# Mutating a helical minibinder against a DUF6751 protein

The binder covers a patch of β-strands and flanking loops on a DUF6751 family protein from Eubacteriales, where exposed hydrophobic side chains lie among acidic ones. This 90-residue minibinder meets the surface mainly through helices 2 and 5. All structures here are models, and every effect on binding is a computed estimate with no experimental test.

Target: MMLPHTITLWNRADDETYTRVVIDGVLWEESRGVQLRKNGVSADNGIFVTIPFESTPGSFVVRPQDFMAKGNISLEPKTAKDLLAVGAVIVSAADKFDFGSLPHWEVTGK

Starting binder: MEEFLEKAAKAPFSEHRPFRHEFIRAAEEVKAGRPSSKLAREIAAIFASEEAVERELAELRERGRKENPSGYFYAYAFEKTYEDIQRAKQ

Co-folded model of the target and the binder:
Amino acid sequence: MMLPHTITLWNRADDETYTRVVIDGVLWEESRGVQLRKNGVSADNGIFVTIPFESTPGSFVVRPQDFMAKGNISLEPKTAKDLLAVGAVIVSAADKFDFGSLPHWEVTGK
Amino acid sequence: MEEFLEKAAKAPFSEHRPFRHEFIRAAEEVKAGRPSSKLAREIAAIFASEEAVERELAELRERGRKENPSGYFYAYAFEKTYEDIQRAKQ
């Protein structure tokens, strides 16, 4: 069974333009909470996206400073401000697991 | 396997990634034919019966739908591992 969600990713180029990619068959998870730590209470919230390689287009890449949103969002942004206005979140980390039996990306957003 | 899934579902959001990696490692042990961890041995036992596999997949998907979207990840990983093993037997 494919994973149930769709996301829109905006890849950031060196000239700060954005290229929109829609990816089906991913898993978007979102949490709002707190966690007790040695230095007190901290927020335990964030956005975590699992993207199987089989769900990606051929030249797919995702990097920190890209933007993502749940669903198919048709915005063609001129600036990062446009992306924030539609509720897109910035990618803070992207890990590529291109080995083993389950190749996939693990993408974190804030 | 039920114990693992309940523990993973109750974990803080920041700890979901380690649980997923633990499951992937267990699945790799099963594929290698050397299930040494408790989780890997439980998965291997389920894989011995097609009926048990179908029942477990239905339960994992139901967890994803009703409780925690992470259930969909475990269903995906579980199914892909089983399919890989069955394909290797052909």

Each trial is compared with the baseline, the best design so far. Mutations always belong to the binder.

## Helix 2 and the acidic residues

Trial 1 is S14A+R61F. The backbone of S14 hydrogen-bonds to target D44, and R61 rests against target M1. The pair is predicted to be tolerated. A14 has no steady contact and F61 still meets M1, so neither original side chain seems essential.

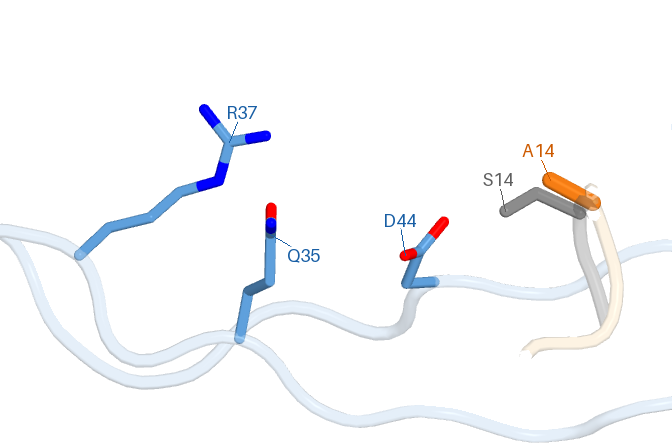
S14A near target Q35, R37 and D44, with the old side chain gray, the new one orange and target residues blue. In every panel, a dashed line is a polar contact in that particular model; the text goes by what most predictions agree on, which may be fewer bonds.

Trial 2, R17N+R61F, replaces an arginine that lies against target F48 and forms salt bridges with D95 and E106, and again alters the M1 contact. It ranks far worse, and no reliable pose emerges. Since R61F was tolerated earlier, suspicion falls on N17, which is short and uncharged.

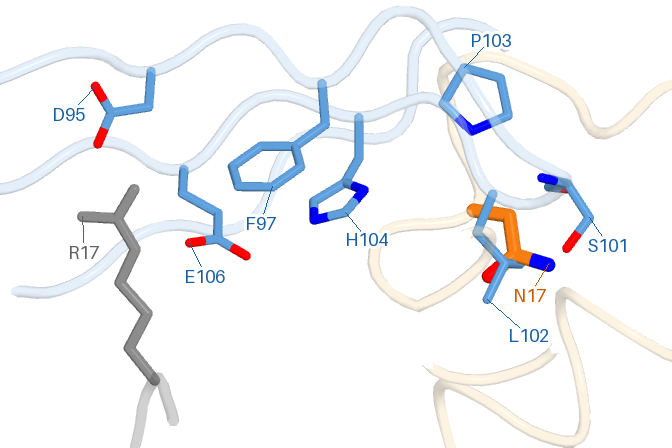
R17N laid onto the earlier design's pose, near target D95, F97 and E106.

Trial 3, S14G+E15Q+R17Q, revisits the D44 hydrogen bond and the R17 salt bridges, while E15 has no steady partner. The ranking is essentially unchanged. Q17 hydrogen-bonds to target E106. Charge is therefore not strictly required here, and glutamine may simply reach where asparagine cannot.

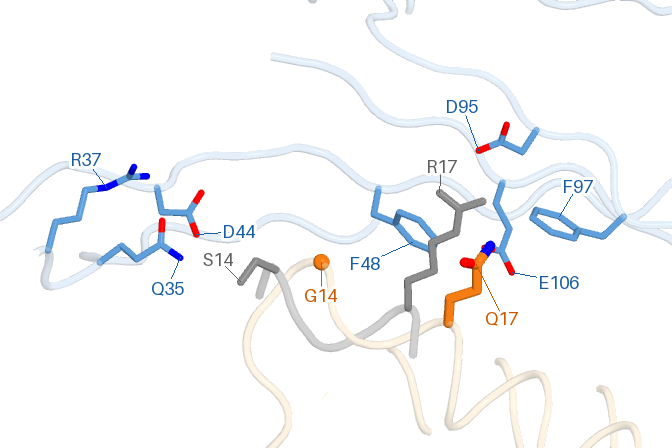
R17Q and S14G with target D44, F48, D95 and E106.

## Around target E29

In trial 4, P12K+P69V removes one proline that touches target Q35 and another that grazes L27 and E29. This is expected to reduce affinity. V69 sits more closely against L27 and E29, but K12 finds no partner, the pose shifts, and binder F13 loses its hold on E29, S31 and D44. The prolines may help position the binder.

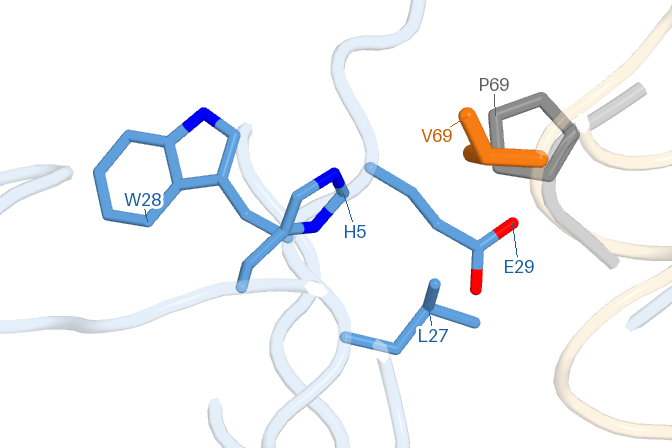
P69V beside target L27, W28 and E29.

Trial 5 is I24Q+S70Y. I24 brushes target L102 and H104, while S70 hydrogen-bonds to E29 through both backbone and side chain. The prediction is a strongly destabilized complex. Q24 remains marginal, and Y70 only skims L27 and E29. A bulky ring probably cannot reproduce serine's short-range hydrogen bonds, though Q24 may contribute.

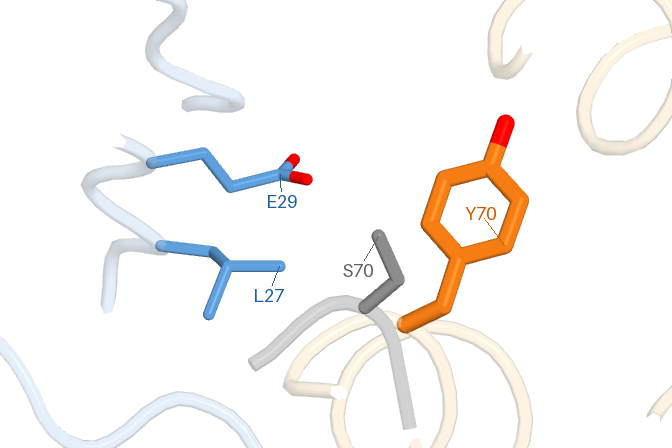
S70Y beside target L27 and E29.

## The loop at target S101 and L102

Trial 6, K31A+E67K, changes a lysine touching target S101 and a glutamate with no steady contact. It ranks level with the baseline. Neither new residue engages the target, and the hydrogen bonds from binder S14 and E28 lapse, suggesting that these rim contacts matter little here.

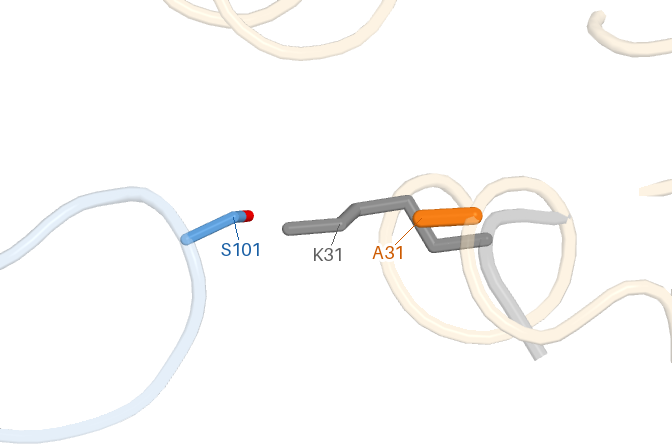
K31A near target S101.

Trial 7, F19L+T81I, alters two residues without steady target contacts. It ranks better and becomes the baseline. L19 stays out of the interface, whereas I81 settles against target S101 and L102, and binder K31 and D84 gain hydrogen bonds to S101. Covering the exposed leucine is a plausible benefit, although L19 could act through the binder's fold.

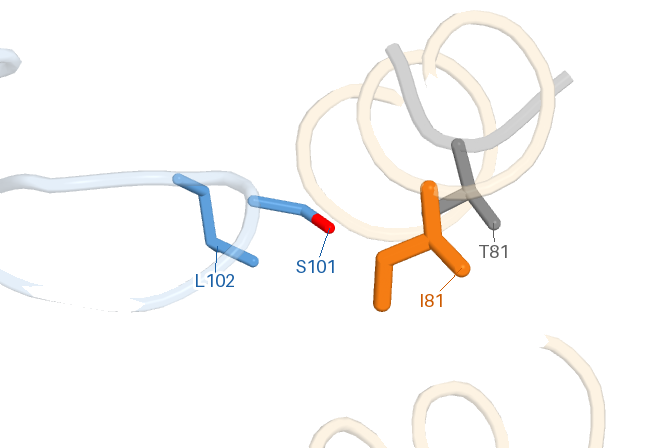
T81I beside target S101 and L102.

## The strand face around target F48 and T50

Trial 8 is Y72K+F73R. Y72 lies on target P4 and L27, and F73 on T50 and L102. The combination is predicted to be severely damaging, with no dependable bound pose. The likely cause is placing charges on a largely nonpolar patch.

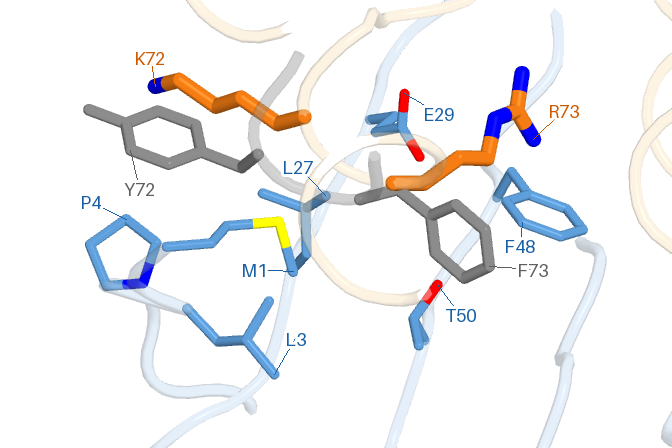
Y72K and F73R with target P4, L27, F48 and T50.

Trial 9, R20K+F73L, changes the same phenylalanine along with R20, which pairs with target E29, touches F48 and hydrogen-bonds to T50. The model expects enhanced affinity, so both mutations join the baseline. K20 keeps the E29 salt bridge and F48 contact, while L73 only grazes L3, L27 and T50. Binder F13 gains contact with E29, E30 and I47, but leaves F48, and I81 slips off its loop. Smaller side chains may let the helices reseat.

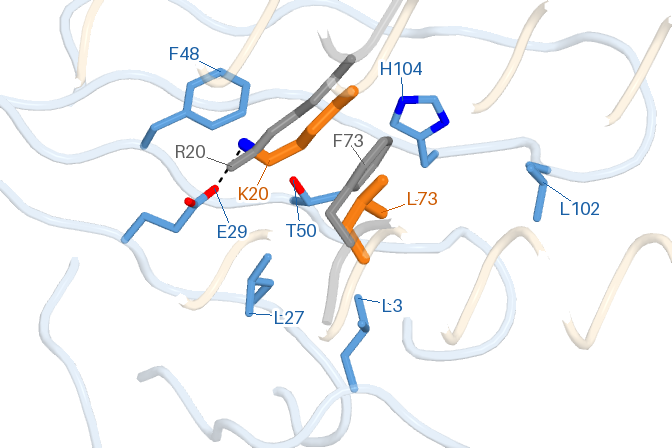
R20K and F73L with target L27, E29, F48 and T50.

Trial 10 is F13M+A77L+E79G. F13 spans target E29 to S31, G46 and I47, A77 touches L102, and E79 hydrogen-bonds to the M1 backbone. The result ranks much worse. M13 shifts from G46 and I47 toward F48, L77 still meets L102, and G79 scarcely reaches M1. Binder K20 swaps E29 for E106. Losing the flat ring, crowding at 77 or weakening the helix with glycine could each be responsible.

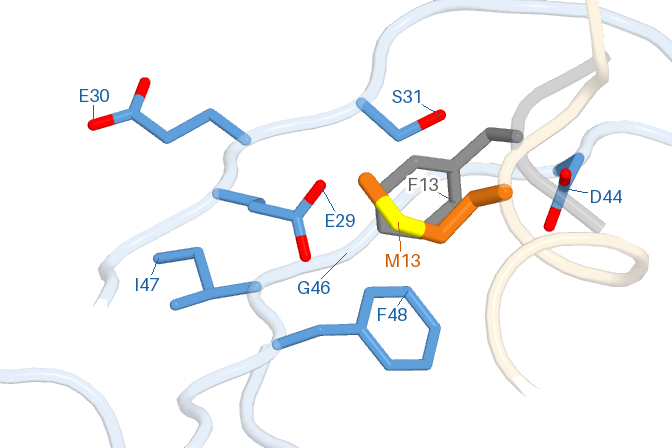
F13M among target E29, S31, G46, I47 and F48.

Trial 11, K20Y+E28P+K31M, replaces the lysine paired with target E29 and two residues that hydrogen-bond to S101. It is predicted to destabilize the complex greatly. Y20 turns to target H104, P28 makes no steady contact, and M31 hardly reaches S101. The lost salt bridge and a proline within helix 2 are both plausible costs.

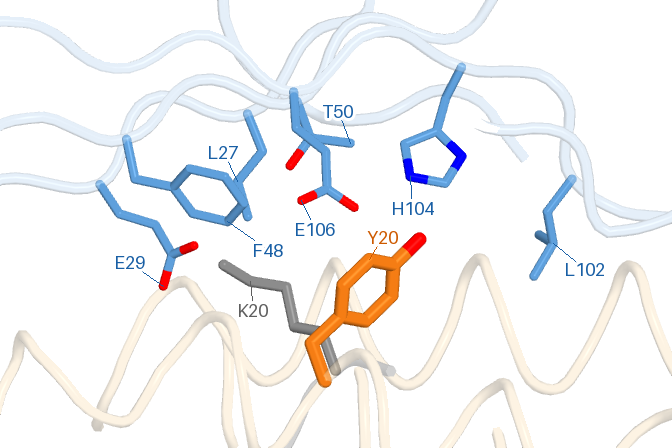
K20Y with target E29, F48 and H104.

## Both helices beside target L102

Trial 12 is I24T+L73F+E79K. I24 now rests on target L102, L73 loosely faces L3, L27 and T50, and E79 binds the M1 backbone. The set is predicted to be advantageous and is carried forward. T24 keeps the L102 contact, the restored F73 covers T50 and L102, and K79 meets M2, as do binder Y76 and K80. Fuller nonpolar packing may explain the gain, but no single mutation can claim it.

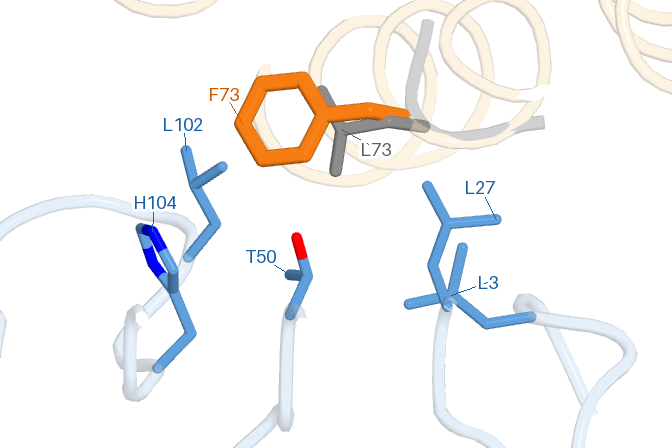
L73F with target L3, L27, T50 and L102.

Trial 13, H21N+T24L, changes the histidine hydrogen-bonded to target E106 and the threonine on L102. A large drop in affinity is expected. L24 still touches L102, but N21 has no steady partner, and binder F13 leaves E29 and E30. Asparagine may be too short to reach E106, though leucine could also disturb the fit.

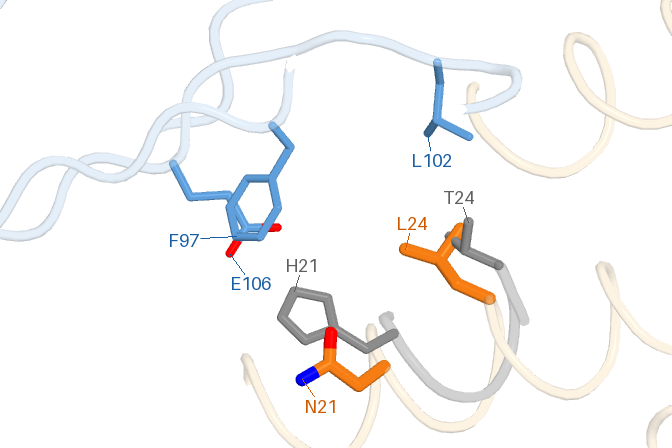
H21N and T24L with target F97, L102 and E106.

Trial 14 is K20R+K31A. K20 contacts target E29 and F48, and K31 hydrogen-bonds to S101. This ranks far below the baseline. R20 retains those contacts and regains T50, A31 loses S101, and binder F13 and F73 each shed some contact. Both substituted residues were workable in earlier designs, so the surrounding sequence seems to matter. The contacts do not explain so large a loss.

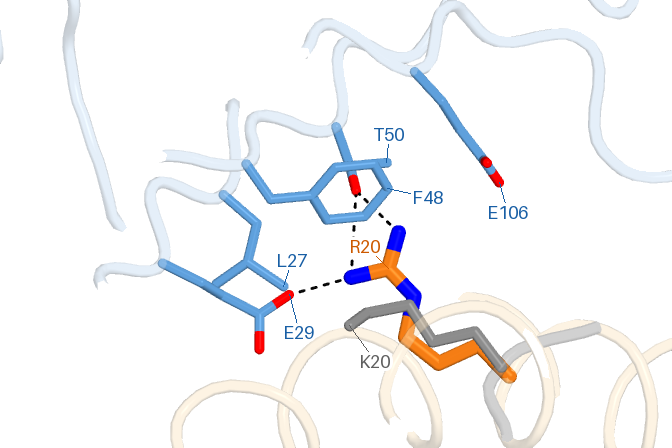
K20R with target E29, F48 and T50.

Trial 15, T24I+Y76F, changes T24 on target L102 and Y76, which covers M2, L3, P52 and L102. Predicted affinity stays about the same, and the baseline stands. I24 keeps L102, while F76 trades L3 for T50 and H104. The tyrosine hydroxyl appears dispensable, and either β-branched residue seems to suit position 24.

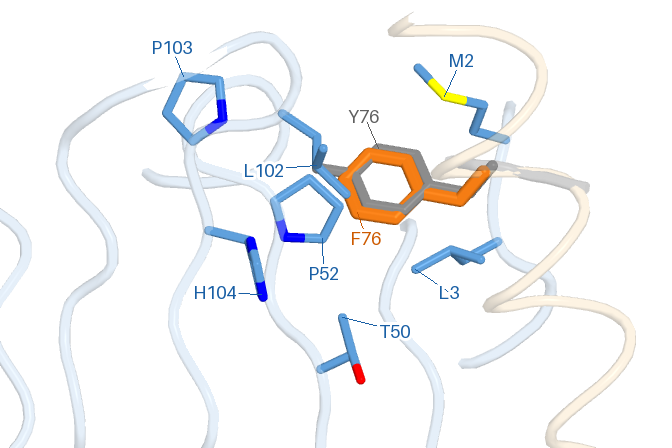
Y76F with target M2, T50, P52, L102 and H104.

## The edge near target D44

In trial 16, P12N+P69N replaces prolines that now graze target D44 and rest on E29, respectively. The pair is predicted to be highly damaging. N12 touches D44 and hydrogen-bonds to the V34 backbone, but N69 barely meets E29. Binder F13 loses E29, E30 and its D44 hydrogen bond. As in trial 4, removing both rigid prolines seems to unsettle F13.

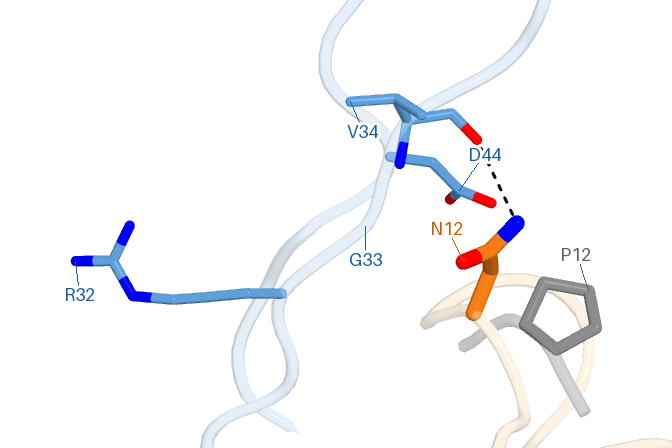
P12N near target G33, V34 and D44.

Trial 17 is F13Y+R17E+D84Y. F13 fills the site between target E29 and I47, R17 pairs with D95 and E106, and D84 hydrogen-bonds to S101. The variant ranks far worse. Y13 touches only S31 and F48, E17 sits close to the like-charged E106, and Y84 merely brushes S101. Repulsion is a likely cost, possibly compounded by a poor fit for the hydroxyl at 13.

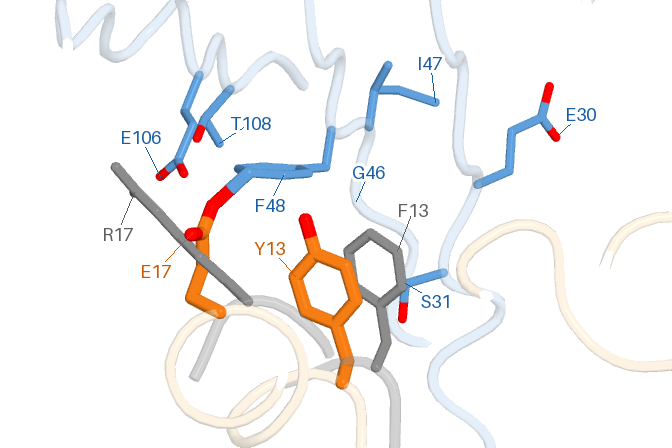
F13Y and R17E with target S31, F48 and E106.

## What the target favors

The best design comes from trial 12. It carries F19L+R20K+I24T+E79K+T81I and ranks far better than the start, with a confidently modeled interface.

Final binder: MEEFLEKAAKAPFSEHRPLKHEFTRAAEEVKAGRPSSKLAREIAAIFASEEAVERELAELRERGRKENPSGYFYAYAFKKIYEDIQRAKQ

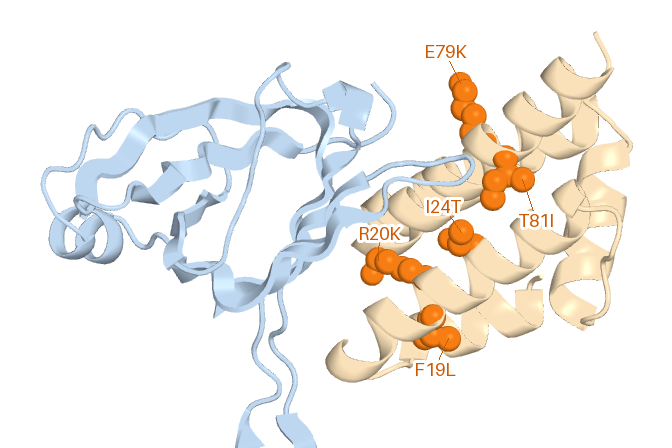
The final complex, with the target pale blue, the binder pale orange and side chains that differ from the start as orange spheres.

Because mutations came in groups, individual preferences remain inferences. On helix 2, the predictions favor phenylalanine at 13 against the target's E29 to S31 stretch, G46 and I47. The acidic residues suit long polar or basic partners: arginine or glutamine at 17 and histidine at 21 for target E106, and lysine at 20 for E29.

On helix 5, they favor a small hydrogen-bonding serine at 70, followed by ring or nonpolar side chains at 72, 73 and 76 over target L27, T50 and P52. Binder I81, K31 and D84 engage the loop at target S101 and L102, and binder K80 pairs with E54.

The predictions argue against acid at 17, asparagine at 17 or 21, charges at 72 and 73, replacing both P12 and P69, and introducing proline or glycine into the middle of the contact helices.